Researcher: The target is the bacterial hydrogenase maturation factor HypC. The site lies mostly on its β-strands, with a few loop residues alongside, and the binder is an antibody Fv.

Target sequence: MCLAIPGQVLDIEGDDPLTRTGRVSFAGIVKRANLAYTPEARTGDYVLVHAGFALTVLDEQEALKTLAYLAEYEPEDLN

Starting design: VH: QITLKESGPTLVKPTQTLTLTCTFSGFSLSTPGLTVSWIRQPPGKALEWLASIYSGDVKVYNPSLKSRLTVTKDTSKNQVVLTMTNMDPVDTATYYCARDDDKGFDYWGQGTLVTVSS VL: DIQMTQSPSSLSTSVGDRVTITCRASQDIDKWLAWYQQKPGKAPKLLIYDATKLQSGVASRFSGSGSGTDFTFTISSLQPEDVATYFCQQDDDTPWTFGQGTKLEIK

Predicted starting complex, target first:
Amino acid sequence: MCLAIPGQVLDIEGDDPLTRTGRVSFAGIVKRANLAYTPEARTGDYVLVHAGFALTVLDEQEALKTLAYLAEYEPEDLN
Amino acid sequence: QITLKESGPTLVKPTQTLTLTCTFSGFSLSTPGLTVSWIRQPPGKALEWLASIYSGDVKVYNPSLKSRLTVTKDTSKNQVVLTMTNMDPVDTATYYCARDDDKGFDYWGQGTLVTVSS
Amino acid sequence: DIQMTQSPSSLSTSVGDRVTITCRASQDIDKWLAWYQQKPGKAPKLLIYDATKLQSGVASRFSGSGSGTDFTFTISSLQPEDVATYFCQQDDDTPWTFGQGTKLEIK
Repeated sequence: MCLAIPGQVLDIEGDDPLTRTGRVSFAGIVKRANLAYTPEARTGDYVLVHAGFALTVLDEQEALKTLAYLAEYEPEDLN
Repeated sequence: QITLKESGPTLVKPTQTLTLTCTFSGFSLSTPGLTVSWIRQPPGKALEWLASIYSGDVKVYNPSLKSRLTVTKDTSKNQVVLTMTNMDPVDTATYYCARDDDKGFDYWGQGTLVTVSS
Repeated sequence: DIQMTQSPSSLSTSVGDRVTITCRASQDIDKWLAWYQQKPGKAPKLLIYDATKLQSGVASRFSGSGSGTDFTFTISSLQPEDVATYFCQQDDDTPWTFGQGTKLEIK
């Protein structure tokens, strides 16, 4: 089973919603994600990323619950 | 105009803790998407990223040094503080703070040389 | 960690010459590469971001190209004030890492 780690959008580059990208923190590891499929995403939002694309903007409370659950398995990988 | 300036001791003995302060103006870390980072350069060597702190108080550390580093901010004073424990002569370097607005490190302080010696 | 390897380590050329410096990443970093200029005793200066985009206020003789693992920095016509060390930096994945630098001199 693959567990998806929610990522928090730290910053967004670009004005065009079809090409803009963001840096996303996954428990203290920062990676780039394309935001083309989530044009509503803003800095501070939590997203699920697959294959370099943010696919879903998460409800903050649900993202925090997921992060708390995942801390039971790999606590050093979380903020 | 955007400026950053590093301050702190220039000579530290082995095993001591280094504390450096970055004081900046012309921007605020209350602005979403902005980052202040600490980067060092040993004499004649490549730059090494140490830590970053984001407006949302997210902190990111170089994993090789994470156990020795703490970064904090005081948004009301426009300051970011780096603490690095257990200093060793190999940590002798010029320490920079720099801003990152997702286009790379676009503004840098002048740097402060920290020498670790008995 | 992503290693950044520059080539050459140094070069000496004449004013007006075209200068090319390469940077190779140890894994695919897409376009997430920056180029910096550093003069002795000074902080680095950002020249190029996102592999190809010129930073505001930077002369148009500077350019960057490439994606994936192989990147190129070019000075179209070398000027006397371009004597410096140049280095790349990836910001795709933490830890963010820098190349060792290329020292550029005028003969």

Modeller: All the structures and outcomes here come from a structure prediction model rather than measurement, so real binding may differ. Binder residues carry the label VH or VL, and those of HypC are called target residues. Numbering runs sequentially along each chain and follows no antibody scheme.

Researcher: What does VL Y49→R do?

Modeller: Predicted binding is essentially unchanged. This framework tyrosine only grazes target E13, and so does the arginine. Its positive charge could suit a glutamate, but no salt bridge appears. The starting design remains the current lead.

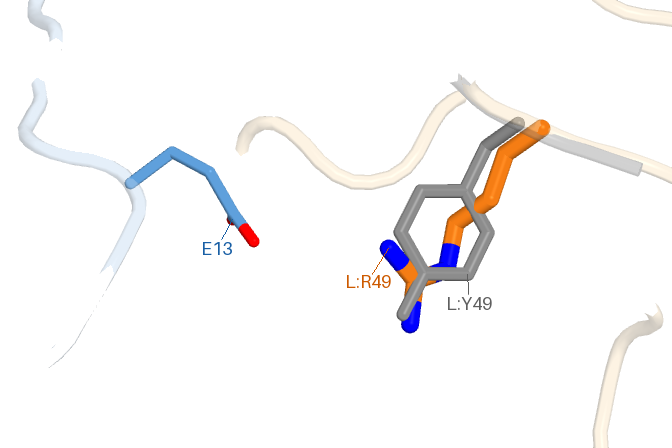
VL Y49→R beside target E13, with the old side chain in gray, the new one in orange and target residues in blue. Here and below, any dashes link polar atoms that lie close in one sampled model; the description keeps to bonds found in a majority of the models.

Researcher: How about VH D102→G together with VL T94→E?

Modeller: The pair is predicted to be neutral and is not kept. In CDR-H3, VH D102 forms salt bridges with target R23 and R32 but sits close to the like charges of target D11 and E13. Glycine gives up both the attraction and the repulsion. In CDR-L3, VL T94 rests against target V30 and hydrogen-bonds to its backbone, while glutamate keeps such a bond and packs against target I29 instead. The mutations could each be harmless, or they could cancel.

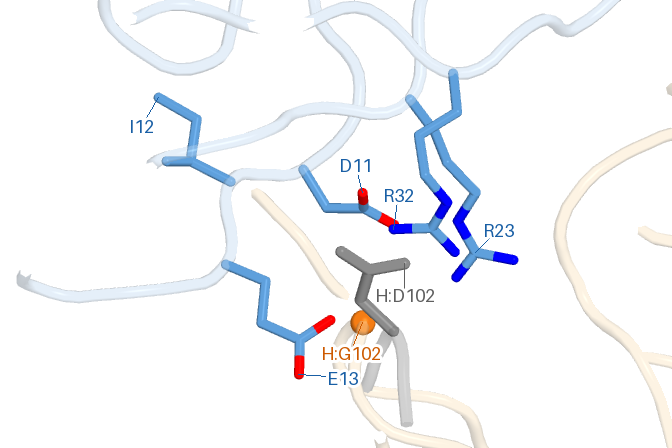
VH D102→G with target D11, I12, E13, R23 and R32.

Researcher: And VL T94→F?

Modeller: Predicted binding is reduced, so threonine stays. The mutant has no reliably modelled pose, which leaves no new contacts to inspect. Phenylalanine is bulky and has no hydrogen-bonding group, so it may be a poor fit where threonine meets the backbone of target V30.

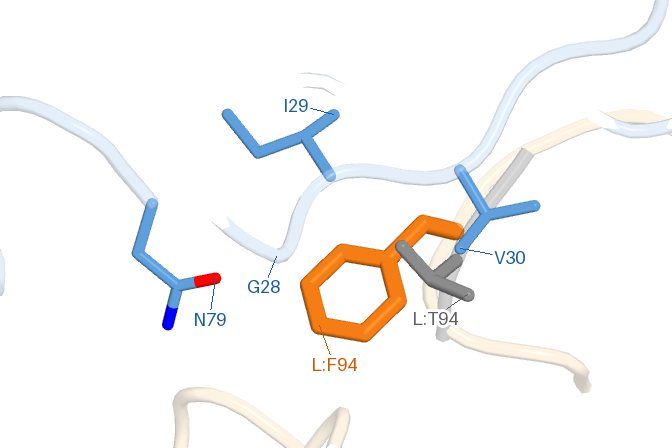
VL T94→F with target G28, I29, V30 and N79.

Researcher: What happens with VH D102→G alone?

Modeller: Predicted affinity rises, and this mutant becomes the current lead. The aspartate's salt bridges to target R23 and R32 go, but the glycine backbone hydrogen-bonds to target R32. Removing a side chain probably relieves crowding as well as repulsion from target D11 and E13. The result also suggests that VL T94→E offsets this gain in the earlier pair.

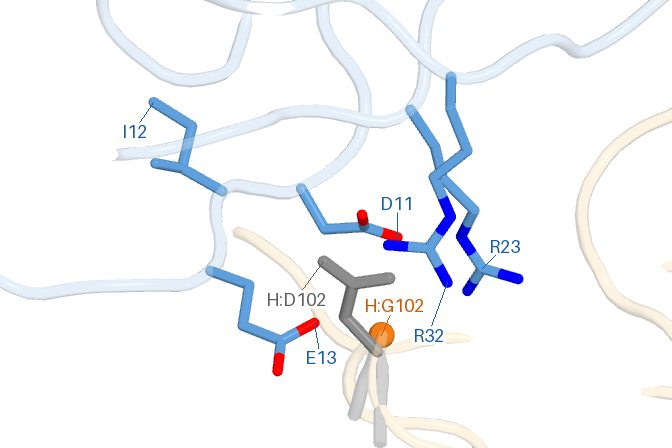
VH D102→G among target D11, I12, E13, R23 and R32.

Researcher: On that background, what about VH G33→W with VH V58→S?

Modeller: That mutant scores far below the current lead and is dropped. VH G33 in CDR-H1 lightly brushes target L10, D11 and T43, and VH V58 in CDR-H2 packs against target L10. With both changed, the binder cannot be placed with confidence. Tryptophan may not fit in the glycine's space, and serine may forfeit a useful hydrophobic contact, but the effects cannot be separated.

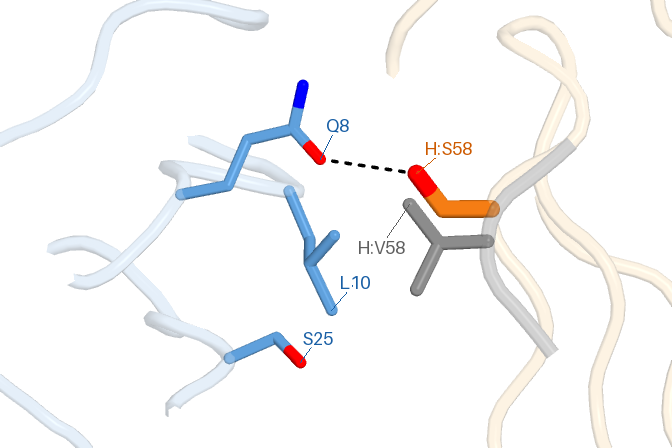
VH V58→S with target Q8, L10 and S25.

Researcher: How does VL T94→I fare?

Modeller: It is predicted to be deleterious, and threonine is retained. In the current lead, VL T94 pairs backbone to backbone with target V30, in addition to its side-chain hydrogen bond and packing there. Isoleucine keeps only the packing. Since both side chains are β-branched, the loss points to the value of the hydroxyl and the close backbone approach it may support.

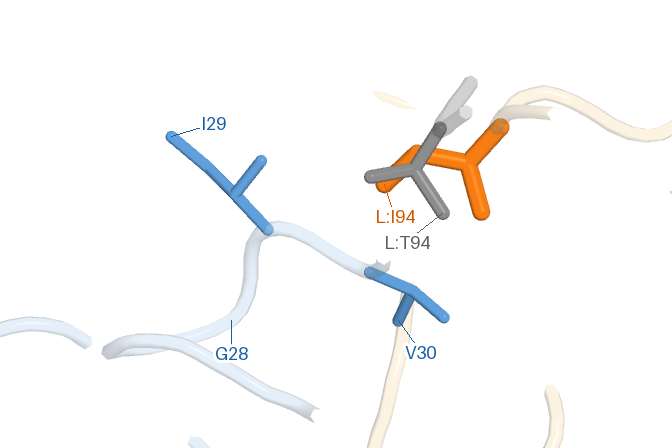
VL T94→I with target G28, I29 and V30.

Researcher: What about VH Y54→W?

Modeller: Predicted binding is improved, and the mutation joins the current lead. The CDR-H2 tyrosine lies against target L10. Tryptophan keeps that contact, reaches target V30 and hydrogen-bonds to target D11. An indole offers a broad nonpolar face and an NH donor, which plausibly suits this mix of hydrophobic and acidic neighbours.

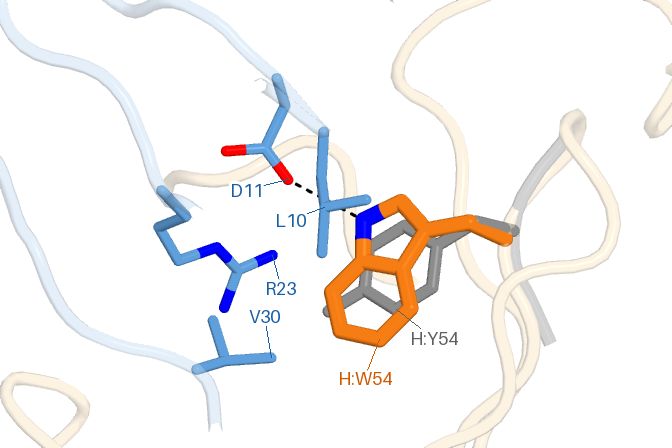
VH Y54→W with target L10, D11, R23 and V30.

Researcher: And VL K53→E combined with VL T94→N?

Modeller: The mutant scores about level with the current lead, so neither mutation is carried forward. VL K53 in CDR-L2 forms a salt bridge with target E13, whereas glutamate finds no stable partner. VL N94 still packs against target V30 and hydrogen-bonds to the backbone of target G28 and V30, though the backbone pairing goes. Elsewhere, VH W54 loses its contact with target V30, and VH G102 and VL D92 lose their backbone hydrogen bonds to target R32. The new bond to target G28 may compensate, but the contacts do not fully explain the tie.

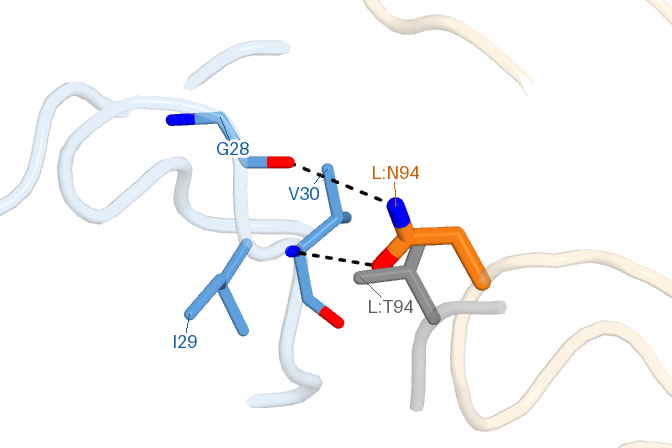
VL T94→N with target G28, I29 and V30.

Researcher: What does VH W54→S give?

Modeller: It is predicted to be beneficial, so serine replaces tryptophan in the current lead. The packing against target L10 and V30 and the hydrogen bond to target D11 give way to a faint touch on target L10. VL D92 also loses its backbone pairing with target R32. These contacts do not explain the gain. With tryptophan ahead of tyrosine and serine ahead of tryptophan, no simple size rule holds.

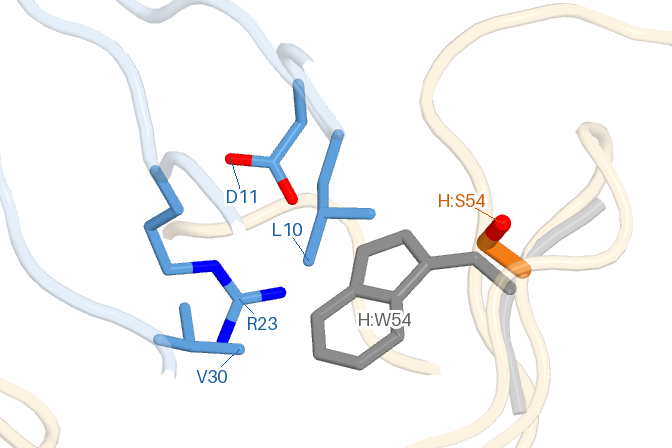
VH W54→S with target L10, D11, R23 and V30.

Researcher: How about VH G102→M with VL D92→S?

Modeller: Predicted affinity falls sharply, and the pair is rejected. Methionine loses the glycine's backbone bond to target R32 and presses against target D11, I12, E13, G22 and R23. Serine at VL 92, like the aspartate, only skims target V30, K31 and R32. VH T35 and VH S54 gain contacts with target D11 and L10, while VH P32, VH K103 and VL W32 lose their packing on target T43, E13 and T21, respectively. The longer side chain may shift the whole interface, although this mutant does not isolate it.

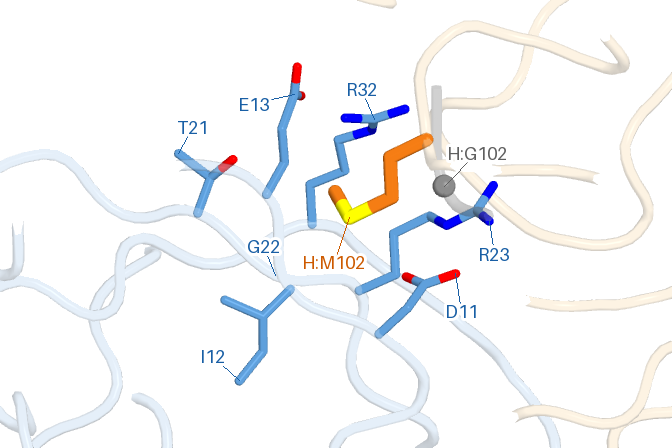
VH G102→M with target D11, I12, E13, T21, G22, R23 and R32.

Researcher: What is the prediction for VL T94→Y?

Modeller: Predicted binding is greatly reduced, and the current lead stands. Threonine's hydrogen bonds and packing at target V30 are replaced by no dependable pose at all. Tyrosine has a hydroxyl too, but at the far end of a large ring. Together with the phenylalanine result, this suggests that an aromatic ring does not fit here.

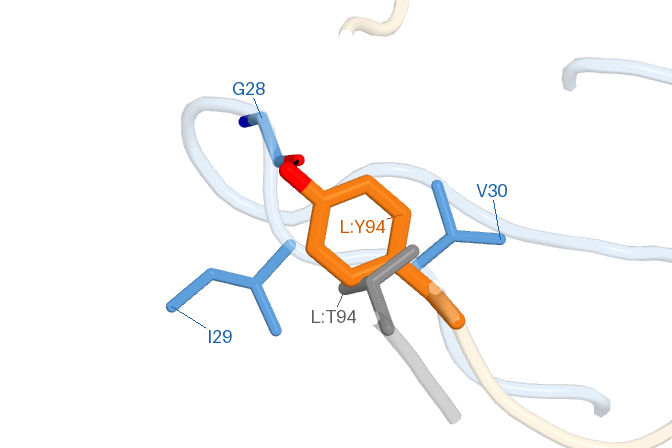
VL T94→Y with target G28, I29 and V30.

Researcher: And VH V60→T?

Modeller: This one is predicted to be neutral and is not adopted. Valine and threonine have similar shapes, and either packs against target V30 from CDR-H2, so the position seems to tolerate a hydroxyl. VH D100 also comes near the like charge of target D11, with no evident net cost.

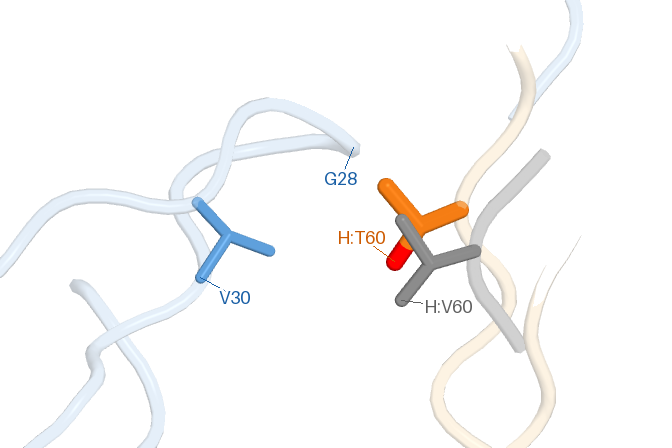
VH V60→T with target G28 and V30.

Researcher: What about VH D100→F plus VL W96→L?

Modeller: The combination is predicted to be strongly deleterious and is discarded. In the current lead, VH D100 in CDR-H3 forms a salt bridge with target R23, and VL W96 in CDR-L3 lies against target R23 and V30. The mutant's placement is too uncertain to read. Removing both the arginine's charge partner and its aromatic neighbour is a plausible cause, though either mutation might dominate.

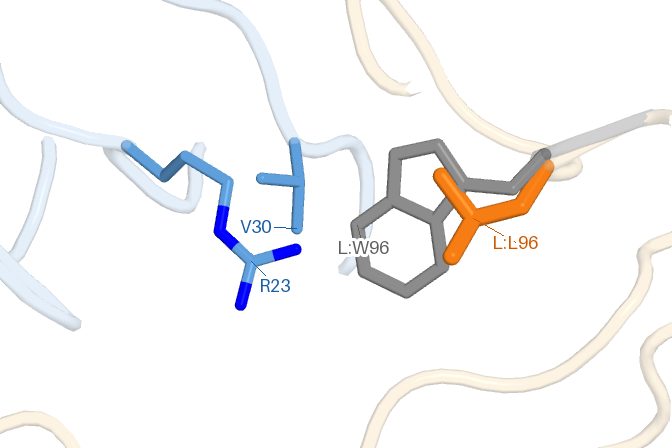
VL W96→L with target R23 and V30, the mutant laid onto the earlier design's pose.

Researcher: How does VH K103→R compare?

Modeller: Predicted binding is about unchanged, so lysine stays. This CDR-H3 lysine packs against target E13, while arginine hardly reaches it. The positive charge is conserved, and the packing itself appears to matter little.

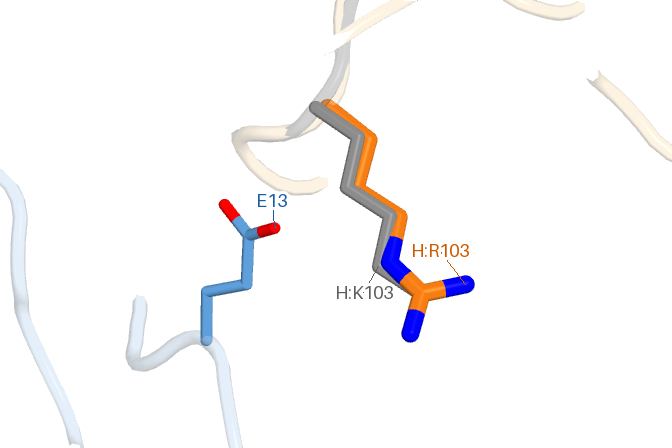
VH K103→R with target E13.

Researcher: What happens with VH G102→N?

Modeller: It scores far below the current lead, which keeps its glycine. In place of the backbone bond to target R32, asparagine hydrogen-bonds to target D11, R23 and R32, and its packing extends to target I12 and E13. VH T35 and VH S54 gain contacts as well. However, VH P32 and VL W32 lose their packing on target T43 and T21, and VL K53 loses its salt bridge to target E13. The resemblance to the methionine mutant suggests that a side chain here gains local contacts at the expense of the wider fit.

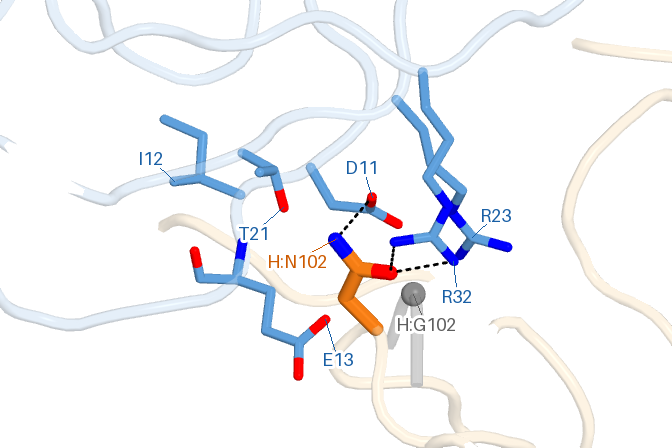
VH G102→N with target D11, I12, E13, T21, R23 and R32.

Researcher: And VH V60→S with VL D93→I?

Modeller: Predicted affinity rises, and both mutations enter the current lead. Serine at VH 60 trades packing against target V30 for a hydrogen bond to the backbone of target G28. Isoleucine at VL 93 gives up a salt bridge with target K31 but packs against target I29 and K31, while neighbouring VL D92 takes over the salt bridge. CDR-L3 thus seems to add nonpolar contact while keeping its charge pairing, though neither mutation can be credited alone. VH D100 also ends up near the like charge of target D11.

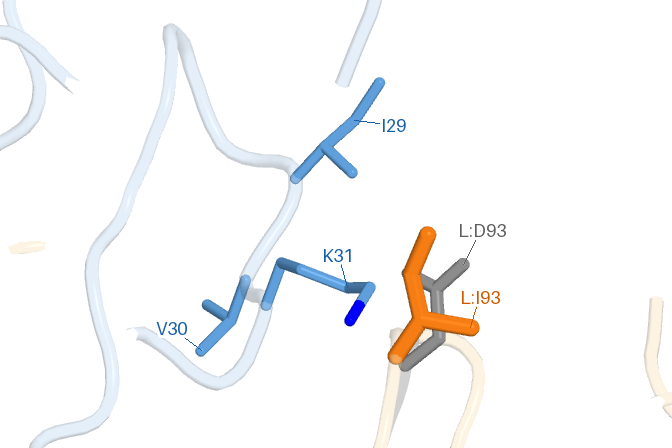
VL D93→I with target I29, V30 and K31.

Researcher: Which design is best overall?

Modeller: That last mutant, which scores far above the start and has a confidently predicted interface. It differs from the start by VH Y54→S, VH V60→S, VH D102→G and VL D93→I.

Final design: VH: QITLKESGPTLVKPTQTLTLTCTFSGFSLSTPGLTVSWIRQPPGKALEWLASISSGDVKSYNPSLKSRLTVTKDTSKNQVVLTMTNMDPVDTATYYCARDDGKGFDYWGQGTLVTVSS VL: DIQMTQSPSSLSTSVGDRVTITCRASQDIDKWLAWYQQKPGKAPKLLIYDATKLQSGVASRFSGSGSGTDFTFTISSLQPEDVATYFCQQDDITPWTFGQGTKLEIK

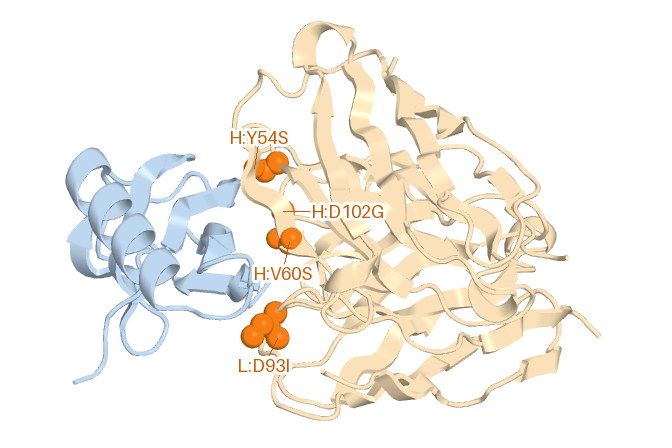
The whole final complex, with the target in pale blue, the binder in pale orange and the side chains that differ from the start as orange spheres.

Researcher: So what does this target want from a binder?

Modeller: The predictions favor a CDR-L3 lying along target I29 to R32. VL 94 is best served by a small hydrogen-bonding residue such as threonine against the backbone of target V30. Acidic VL D91 and VL D92 meet target R32 and K31, with nonpolar VL I93 alongside. VH D100 and VL W96 engage target R23, VH V58 covers target L10, and VL W32 covers target T21 and R32. Apart from VL 94, support for these comes only from contacts or paired mutations.

Glycine is favored at VH 102, amid the target's mixed charges. Serine is favored at VH 54 for unclear reasons, and at VH 60 in company with VL I93. The predictions argue against aromatic or purely hydrophobic residues at VL 94, larger residues at VH 102, tryptophan at VH 33 combined with serine at VH 58, and removing VH D100 and VL W96 together.